User: The binder covers a mostly β-strand surface on an Hsp20 family protein from a Candidatus Bathyarchaeota archaeon.

Target: MKEPEPLIDIFQNGDNIMVVAELKGFRKENIKARVEKRRLVLSANAHGRSYHKILSLPKAVVPESMRMAYKNGVVEIILKKAIEAKAIKELAG

Starting minibinder, 64 residues: MKPDFRAALGPFLSPEEIERHSAEIARIEALPPAEAMRLLRKFARRQGITVIPQSRRWLEEEAQ

A model of the two together, with the target as the first chain:
């Protein structure tokens, strides 16, 4: 039995990124998300099934800000964008 | 239980904006996941949220 390609969208505004993915047939405890700078690794493992996807985020994020929900086959991941450590145009001159 | 897009949209929309669109958000949440995500994408774009599709199926549907 083949399953269709998972549907994934990335949403963003000034301070936030949200990733919404359709991952049917798993449970929340089977789903793991890990982020490094601008990469989100979304994986799921269940009895006889596995899924792995690497997503490039539009901005670097704060890994500790990640919140994940999984309801009705839909994963929702919320992340805060990392603030650039250039407080002023310190090197522009 | 249905997806909780209302809660997920909190960082993106003011409480007033969420309440204004409450019925539409609830209707989207009640749809099957694939349809709900399609409508969420269109709704979010109407609100000025940037949406970057990541799956080939989404890209093909946008071309229609």
């Amino acid at each position: 039995m083949k399953e269709p390609e998972p549907l994934i969208d990335i949403f963003q505004n000034g301070d936030n990124i949200m990733v919404v993915a359709e991952l049917k047939g798993f449970r929340k405890e089977n789903i793991k998300a890990r982020v490094e700078k601008r990469r989100l690794v979304l994986s799921a493992n269940a009895h006889g099934r596995s899924y792995h996807k690497i997503l490039s985020l539009p901005k670097a994020v704060v890994p500790e800000s990640m919140r994940m929900a999984y309801k009705n086959g839909v994963v929702e991941i919320i992340l805060k964008k990392a603030i650039e450590a250039k407080a002023i145009k310190e090197l522009a001159g | 239980m249905k997806p909780d897009f209302r809660a997920a949209l909190g960082p993106f929309l003011s409480p007033e904006e969420i309440e204004r669109h409450s019925a539409e958000i609830a209707r989207i949440e009640a749809l099957p996941p694939a349809e709900a995500m399609r409508l969420l994408r269109k709704f979010a774009r109407r609100q000025g949220i940037t949406v970057i599709p990541q799956s080939r199926r989404w890209l093909e549907e946008e071309a229609q």

How do they fit together?

Expert: Every structure and outcome here is computed, not measured. The binder's T50, I52 and Q54 pair backbone to backbone with target Q12, I10 and I8. Binder F12 nestles among target F11, Q12, N13, N16, I17 and M18, while binder L40, A44, I49 and V51 gather around target F11. Each step is compared with the parent, the best design so far.

User: What does F12→L/V51→M/S55→L do?

Expert: It is predicted to be strongly deleterious. The edits alter the binder's cover over target F11, D9 and L7, but the variant cannot be placed reliably, so the cause is unclear.

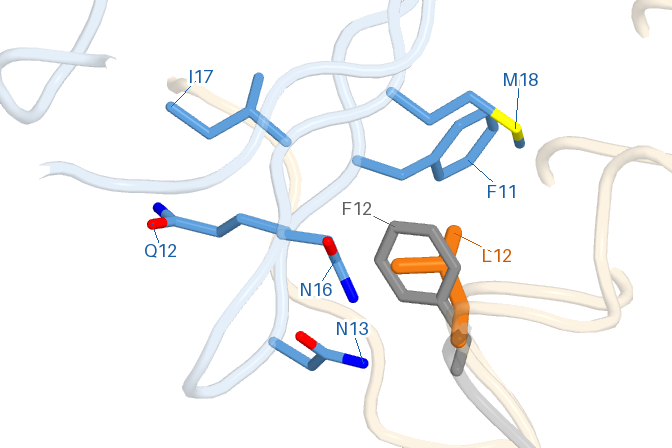
F12→L near target F11, N13 and M18, with the old side chain gray, the new one orange and target residues blue. The close-ups each come from a single predicted structure, whose polar contacts are dashed; the text follows the consensus of the predictions, so the two can differ.

User: And M1→G/A34→E/I52→F?

Expert: This step is expected to help, and becomes the parent. Binder F52 keeps the backbone pairing and the contact with target P58, and also lies against I10 and Q12, suggesting that a ring covers this strand better. Binder E34 settles against target L7, and binder R41 gains a salt bridge to target D9. No single edit can take the credit.

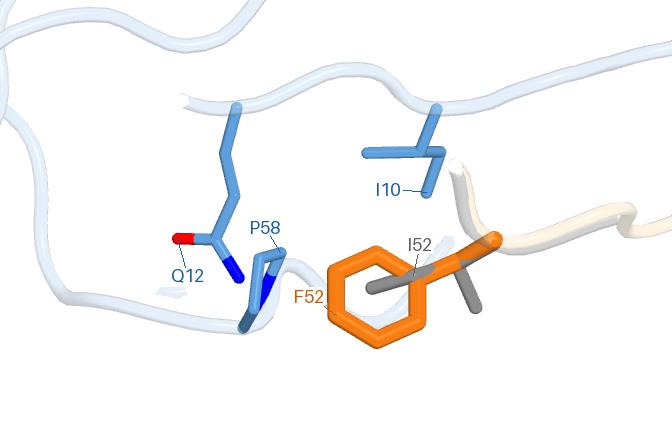
I52→F with target I10, Q12 and P58.

User: What about R41→Y/I49→F/Q54→V?

Expert: The calculation strongly disfavors it and finds no dependable pose. Tyrosine cannot keep the salt bridge to target D9, and valine may be too short to reach target I10 and L55 as glutamine does.

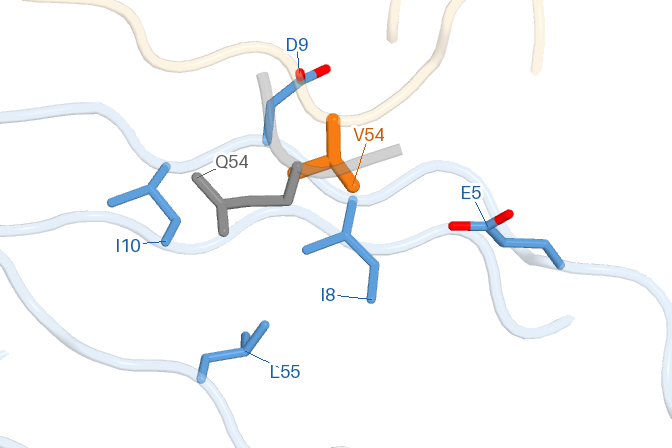
Q54→V with target I8, I10 and L55.

User: How does A8→F/S55→Y fare?

Expert: It is expected to hurt badly. Binder F8 reaches target F11, M18 and V20, but the pose shifts, and Y55 loses serine's hydrogen bonds to the target backbone at P6 and I8. The added hydrophobic contact apparently cannot compensate.

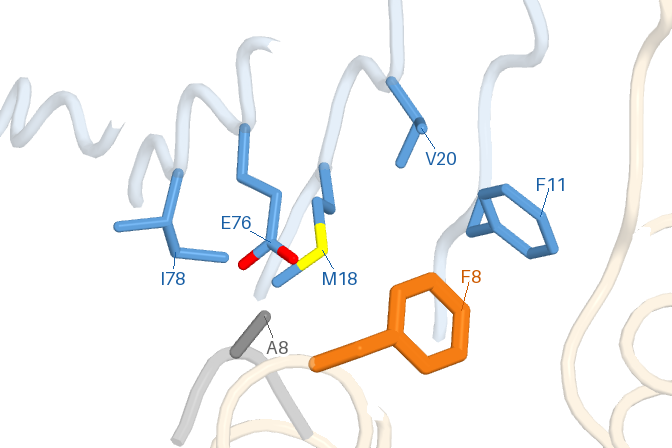
A8→F with target F11, M18 and V20.

User: And F12→V/R41→M?

Expert: This is predicted to be highly deleterious. Of phenylalanine's broad patch on the target, valine retains only N13, and methionine gives up the salt bridge to target D9. Either loss could matter.

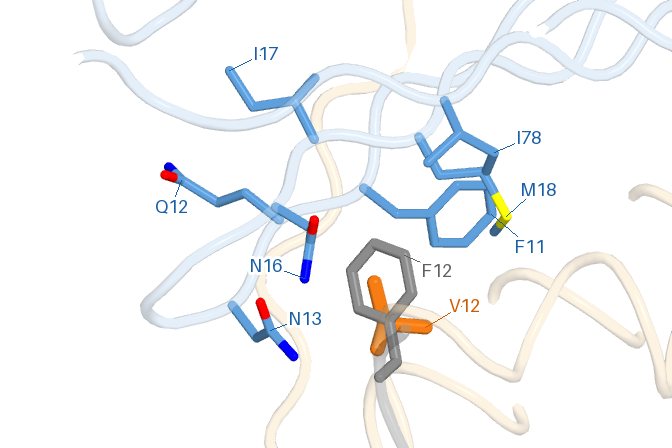
F12→V with target F11, N13 and M18.

User: What happens with P3→T/P11→Y?

Expert: The calculation favors it, so both edits carry forward. Binder T3 touches target V74 as proline does. Binder Y11 keeps its hold on target N16, adds contact with I78 and hydrogen-bonds to R67. A ring tipped with a hydroxyl plausibly suits this mixed patch, though the edits are not tested apart.

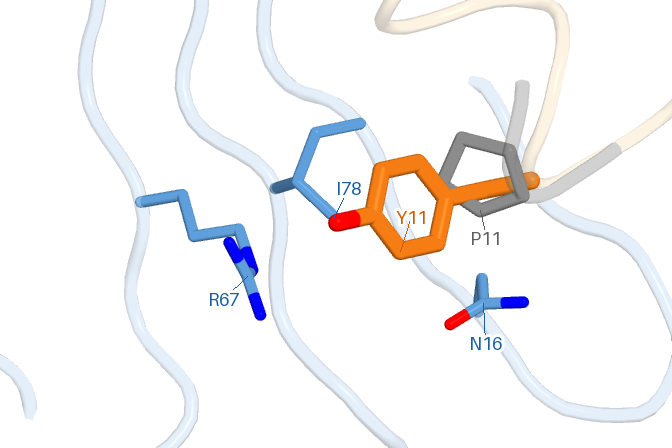
P11→Y with target N16, R67 and I78.

User: How about F12→Y/L31→I?

Expert: The pair is strongly disfavored. Binder Y12 hydrogen-bonds to the target backbone at F11 and M18 but leaves I17, while binder I31 loses a marginal contact with target N72. The hydroxyl may fit poorly, but the contacts do not explain so large a drop.

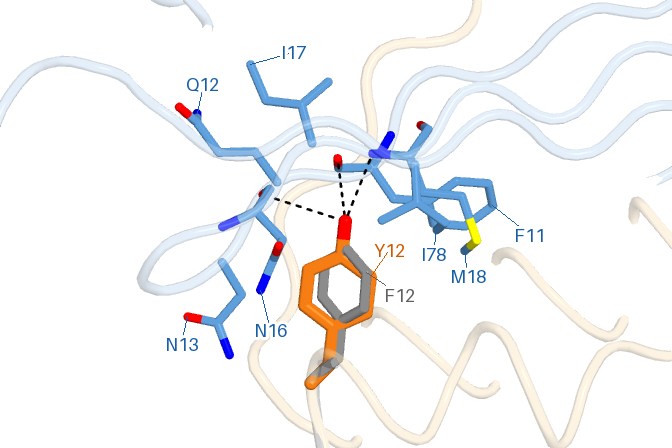
F12→Y with target F11, I17 and M18.

User: And I49→L/T50→V/V51→I?

Expert: These edits are expected to hurt considerably. Backbone pairing with target Q12 survives, but binder L49 only grazes target F11, and binder F12 loses that ring too. Binder I51 keeps target F11 but leaves D9. Packing here seems to depend on shape as well as hydrophobicity.

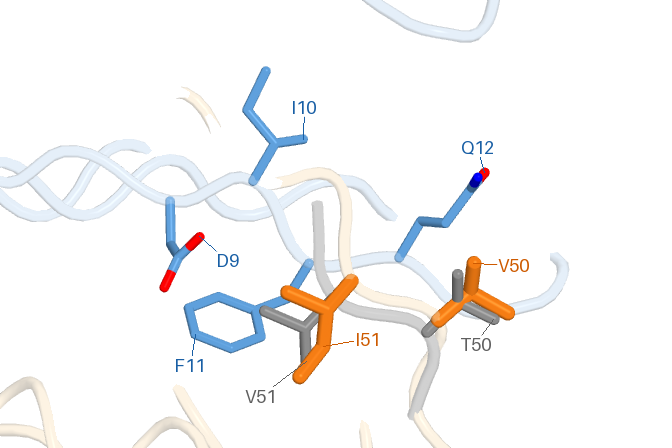
T50→V/V51→I with target D9, I10, F11 and Q12.

User: What does A44→D/R56→Q do?

Expert: It is predicted to be deleterious. Binder D44 still meets target F11, now placing a charge against a nonpolar ring, which is probably costly. Binder Q56 keeps the backbone hydrogen bond to target E5 but loses arginine's salt bridge.

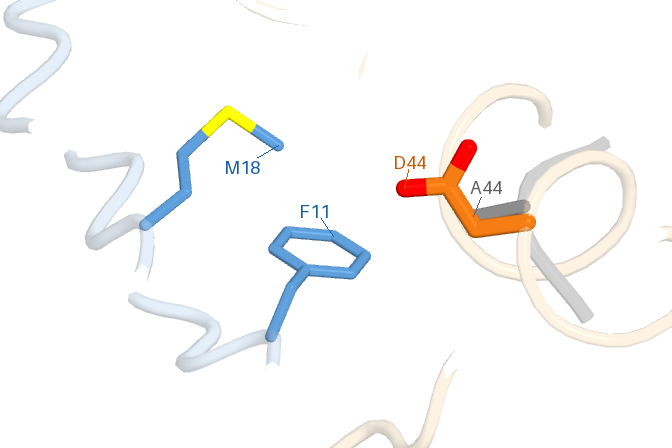
A44→D with target F11 and M18.

User: And L40→R/Q54→D?

Expert: The calculation disfavors this heavily, and no trustworthy arrangement emerges. In the parent, binder L40 rests on target F11, and Q54 on target I8, I10 and L55. Charges presumably suit these hydrophobic neighbors poorly.

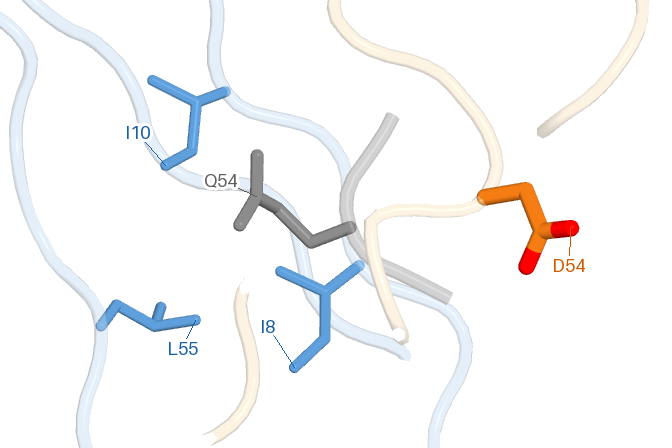
Q54→D laid onto the parent's pose, with target I8, I10 and L55.

User: What about K2→Y/G10→Q?

Expert: This step is predicted to be beneficial and gives the new parent. Where lysine only brushes the target, binder Y2 lies against target N72 and makes a backbone hydrogen bond to it. Binder G1 gains one to target K71, although binder D4 loses its salt bridge there. A closer fit at this turn may be the reason, but binder Q10, with no lasting target contact, could contribute indirectly.

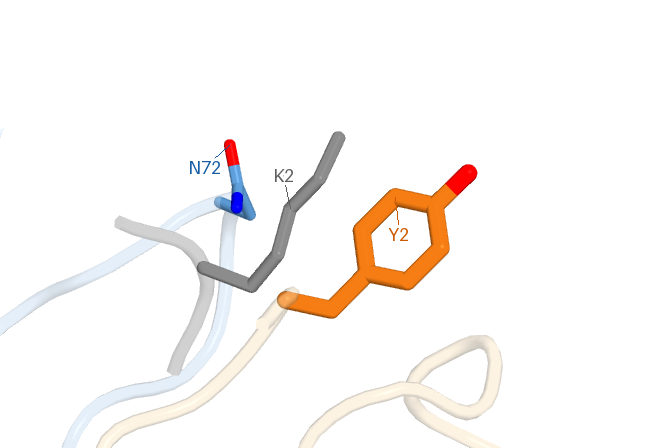
K2→Y with target N72.

User: How does Y11→R/F52→Y/S55→A fare?

Expert: It is expected to hurt greatly, and leaves no reliable pose to inspect. Judging from the parent, arginine would bring like charge near target R67, and alanine lacks the hydroxyl that bonds to the target backbone at P6 and I8.

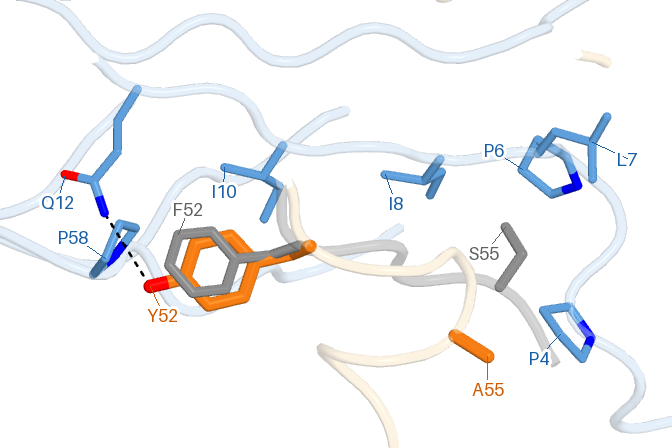
F52→Y/S55→A with target P6, I8, I10 and P58.

User: And F5→L/A8→R?

Expert: The calculation disfavors it. Binder R8 reaches target M18 and I78 and forms a salt bridge with E76. However, binder L5 loses phenylalanine's contact with E76, and binder F12 slips off target I17. Those losses may outweigh the gains.

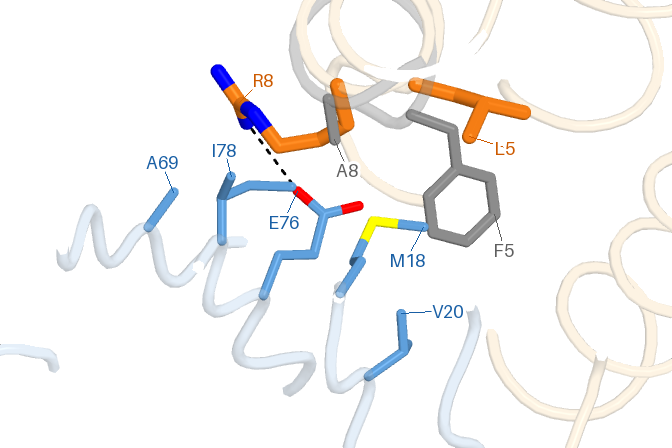
F5→L/A8→R with target M18, E76 and I78.

User: What happens with M37→R/R56→E?

Expert: A strongly deleterious effect is predicted. Binder R37 stays on target L7 and V20 and adds salt bridges to D9 and E22. Yet binder E56 leaves target E5, perhaps through repulsion, and binder S55 loses its hydrogen bonds to the target backbone. Extra salt bridges do not guarantee a better design.

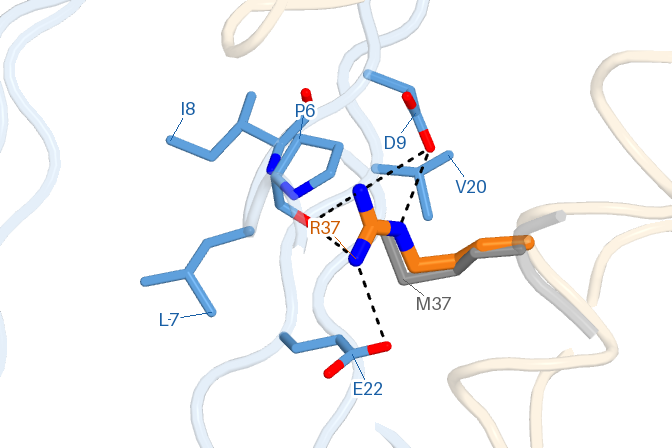
M37→R with target L7, D9, V20 and E22.

User: How about G1→Q/T50→S?

Expert: It is predicted to be neutral, so the parent stays. Binder Q1 loses the backbone hydrogen bond to target K71, and S50 keeps its pairing with target Q12 but not the packing. Neither lost contact appears essential.

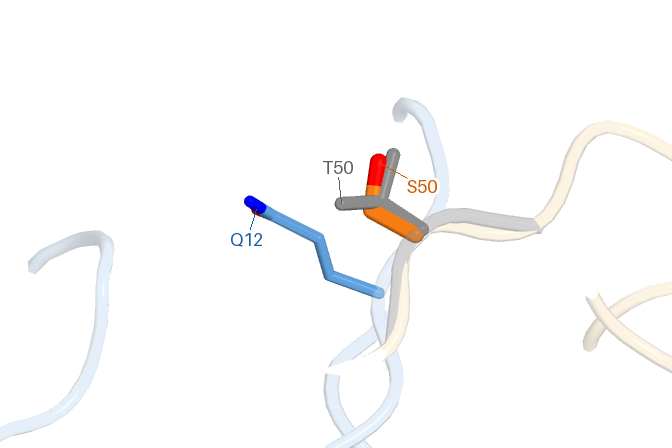
T50→S with target Q12.

User: And F5→Y/F12→L/I49→T?

Expert: This combination is strongly disfavored. Binder L12 no longer reaches target N16 and I17, and Y5 only skims target E76. Binder T49 still meets target F11, with a smaller, more polar side chain. Poorer packing overall is a plausible cause.

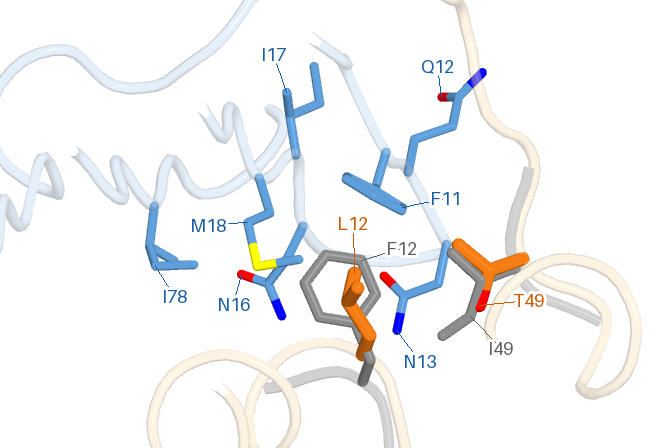
F12→L/I49→T with target F11, N16, I17 and M18.

User: What does V51→A/Q54→M do?

Expert: It is expected to hurt. Binder A51 still touches target F11, and M54 keeps its backbone pairing with target I8 but loses L55. Binder W58 also loses its hydrogen bond to target D9, so the fit along this strand may be looser.

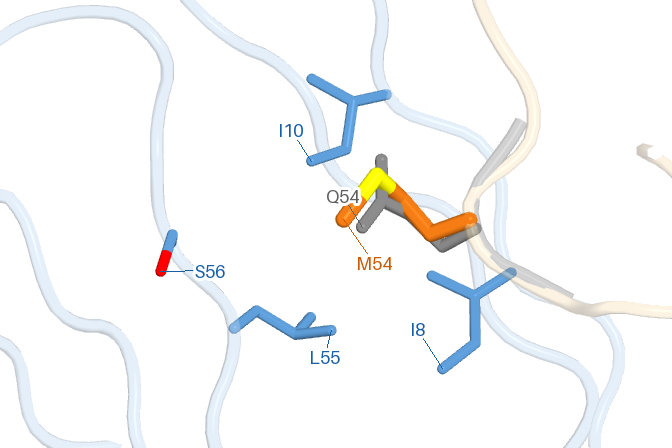
Q54→M with target I8, I10 and L55.

User: And F52→Y/P53→T?

Expert: The pair is predicted to be very deleterious. Binder T53 gains a hydrogen bond to target D9, but Y52 loses target Q12, and binder P33 and E34 lose target E22 and L7 respectively. Proline's rigidity may matter, or the added hydroxyl at 52 may fit badly; the contacts cannot settle which.

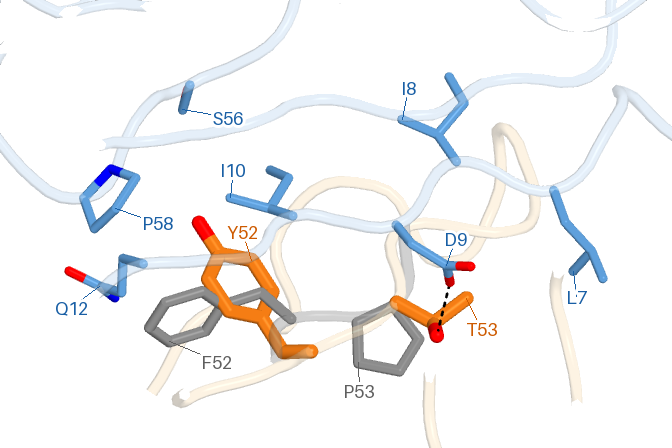
F52→Y/P53→T with target D9, I10, Q12 and P58.

User: Which design comes out best, and what does this target want?

Expert: The calculation strongly favors M1→G/K2→Y/P3→T/G10→Q/P11→Y/A34→E/I52→F over the start, and its interface is predicted with confidence.

Final design: GYTDFRAALQYFLSPEEIERHSAEIARIEALPPEEAMRLLRKFARRQGITVFPQSRRWLEEEAQ

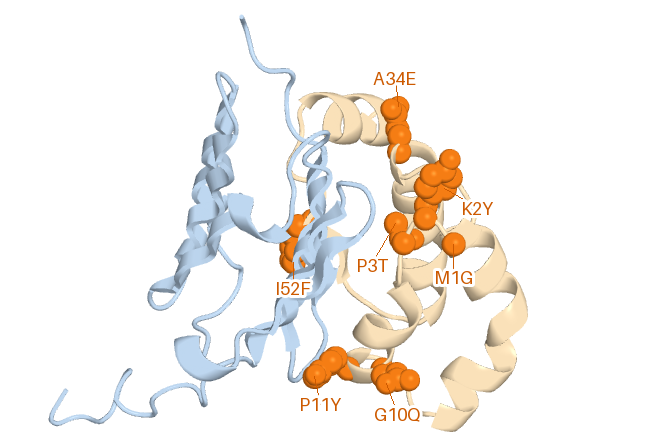
The whole final complex, with the target pale blue, the binder pale orange and side chains that differ from the start as orange spheres.

Because edits always come in groups, preferences at single positions are inferences. The predictions favor a binder whose positions 50, 52 and 54 pair with the target strand from I8 to Q12. Along that stretch, they favor phenylalanine at 52 to cover target I10 and P58, glutamine at 54 to reach target L55, and serine at 55 to bond to the target backbone.

Around target F11, they favor phenylalanine at binder position 12 and the closely fitted nonpolar set L40, A44, I49 and V51. At the edges, they favor binder tyrosines at 2 and 11, against target N72 and R67, and arginines at 41 and 56, facing target D9 and E5.

The predictions argue against replacing binder F12 or S55, reshaping the cluster around target F11, putting charge against that ring, and trading established contacts for new salt bridges.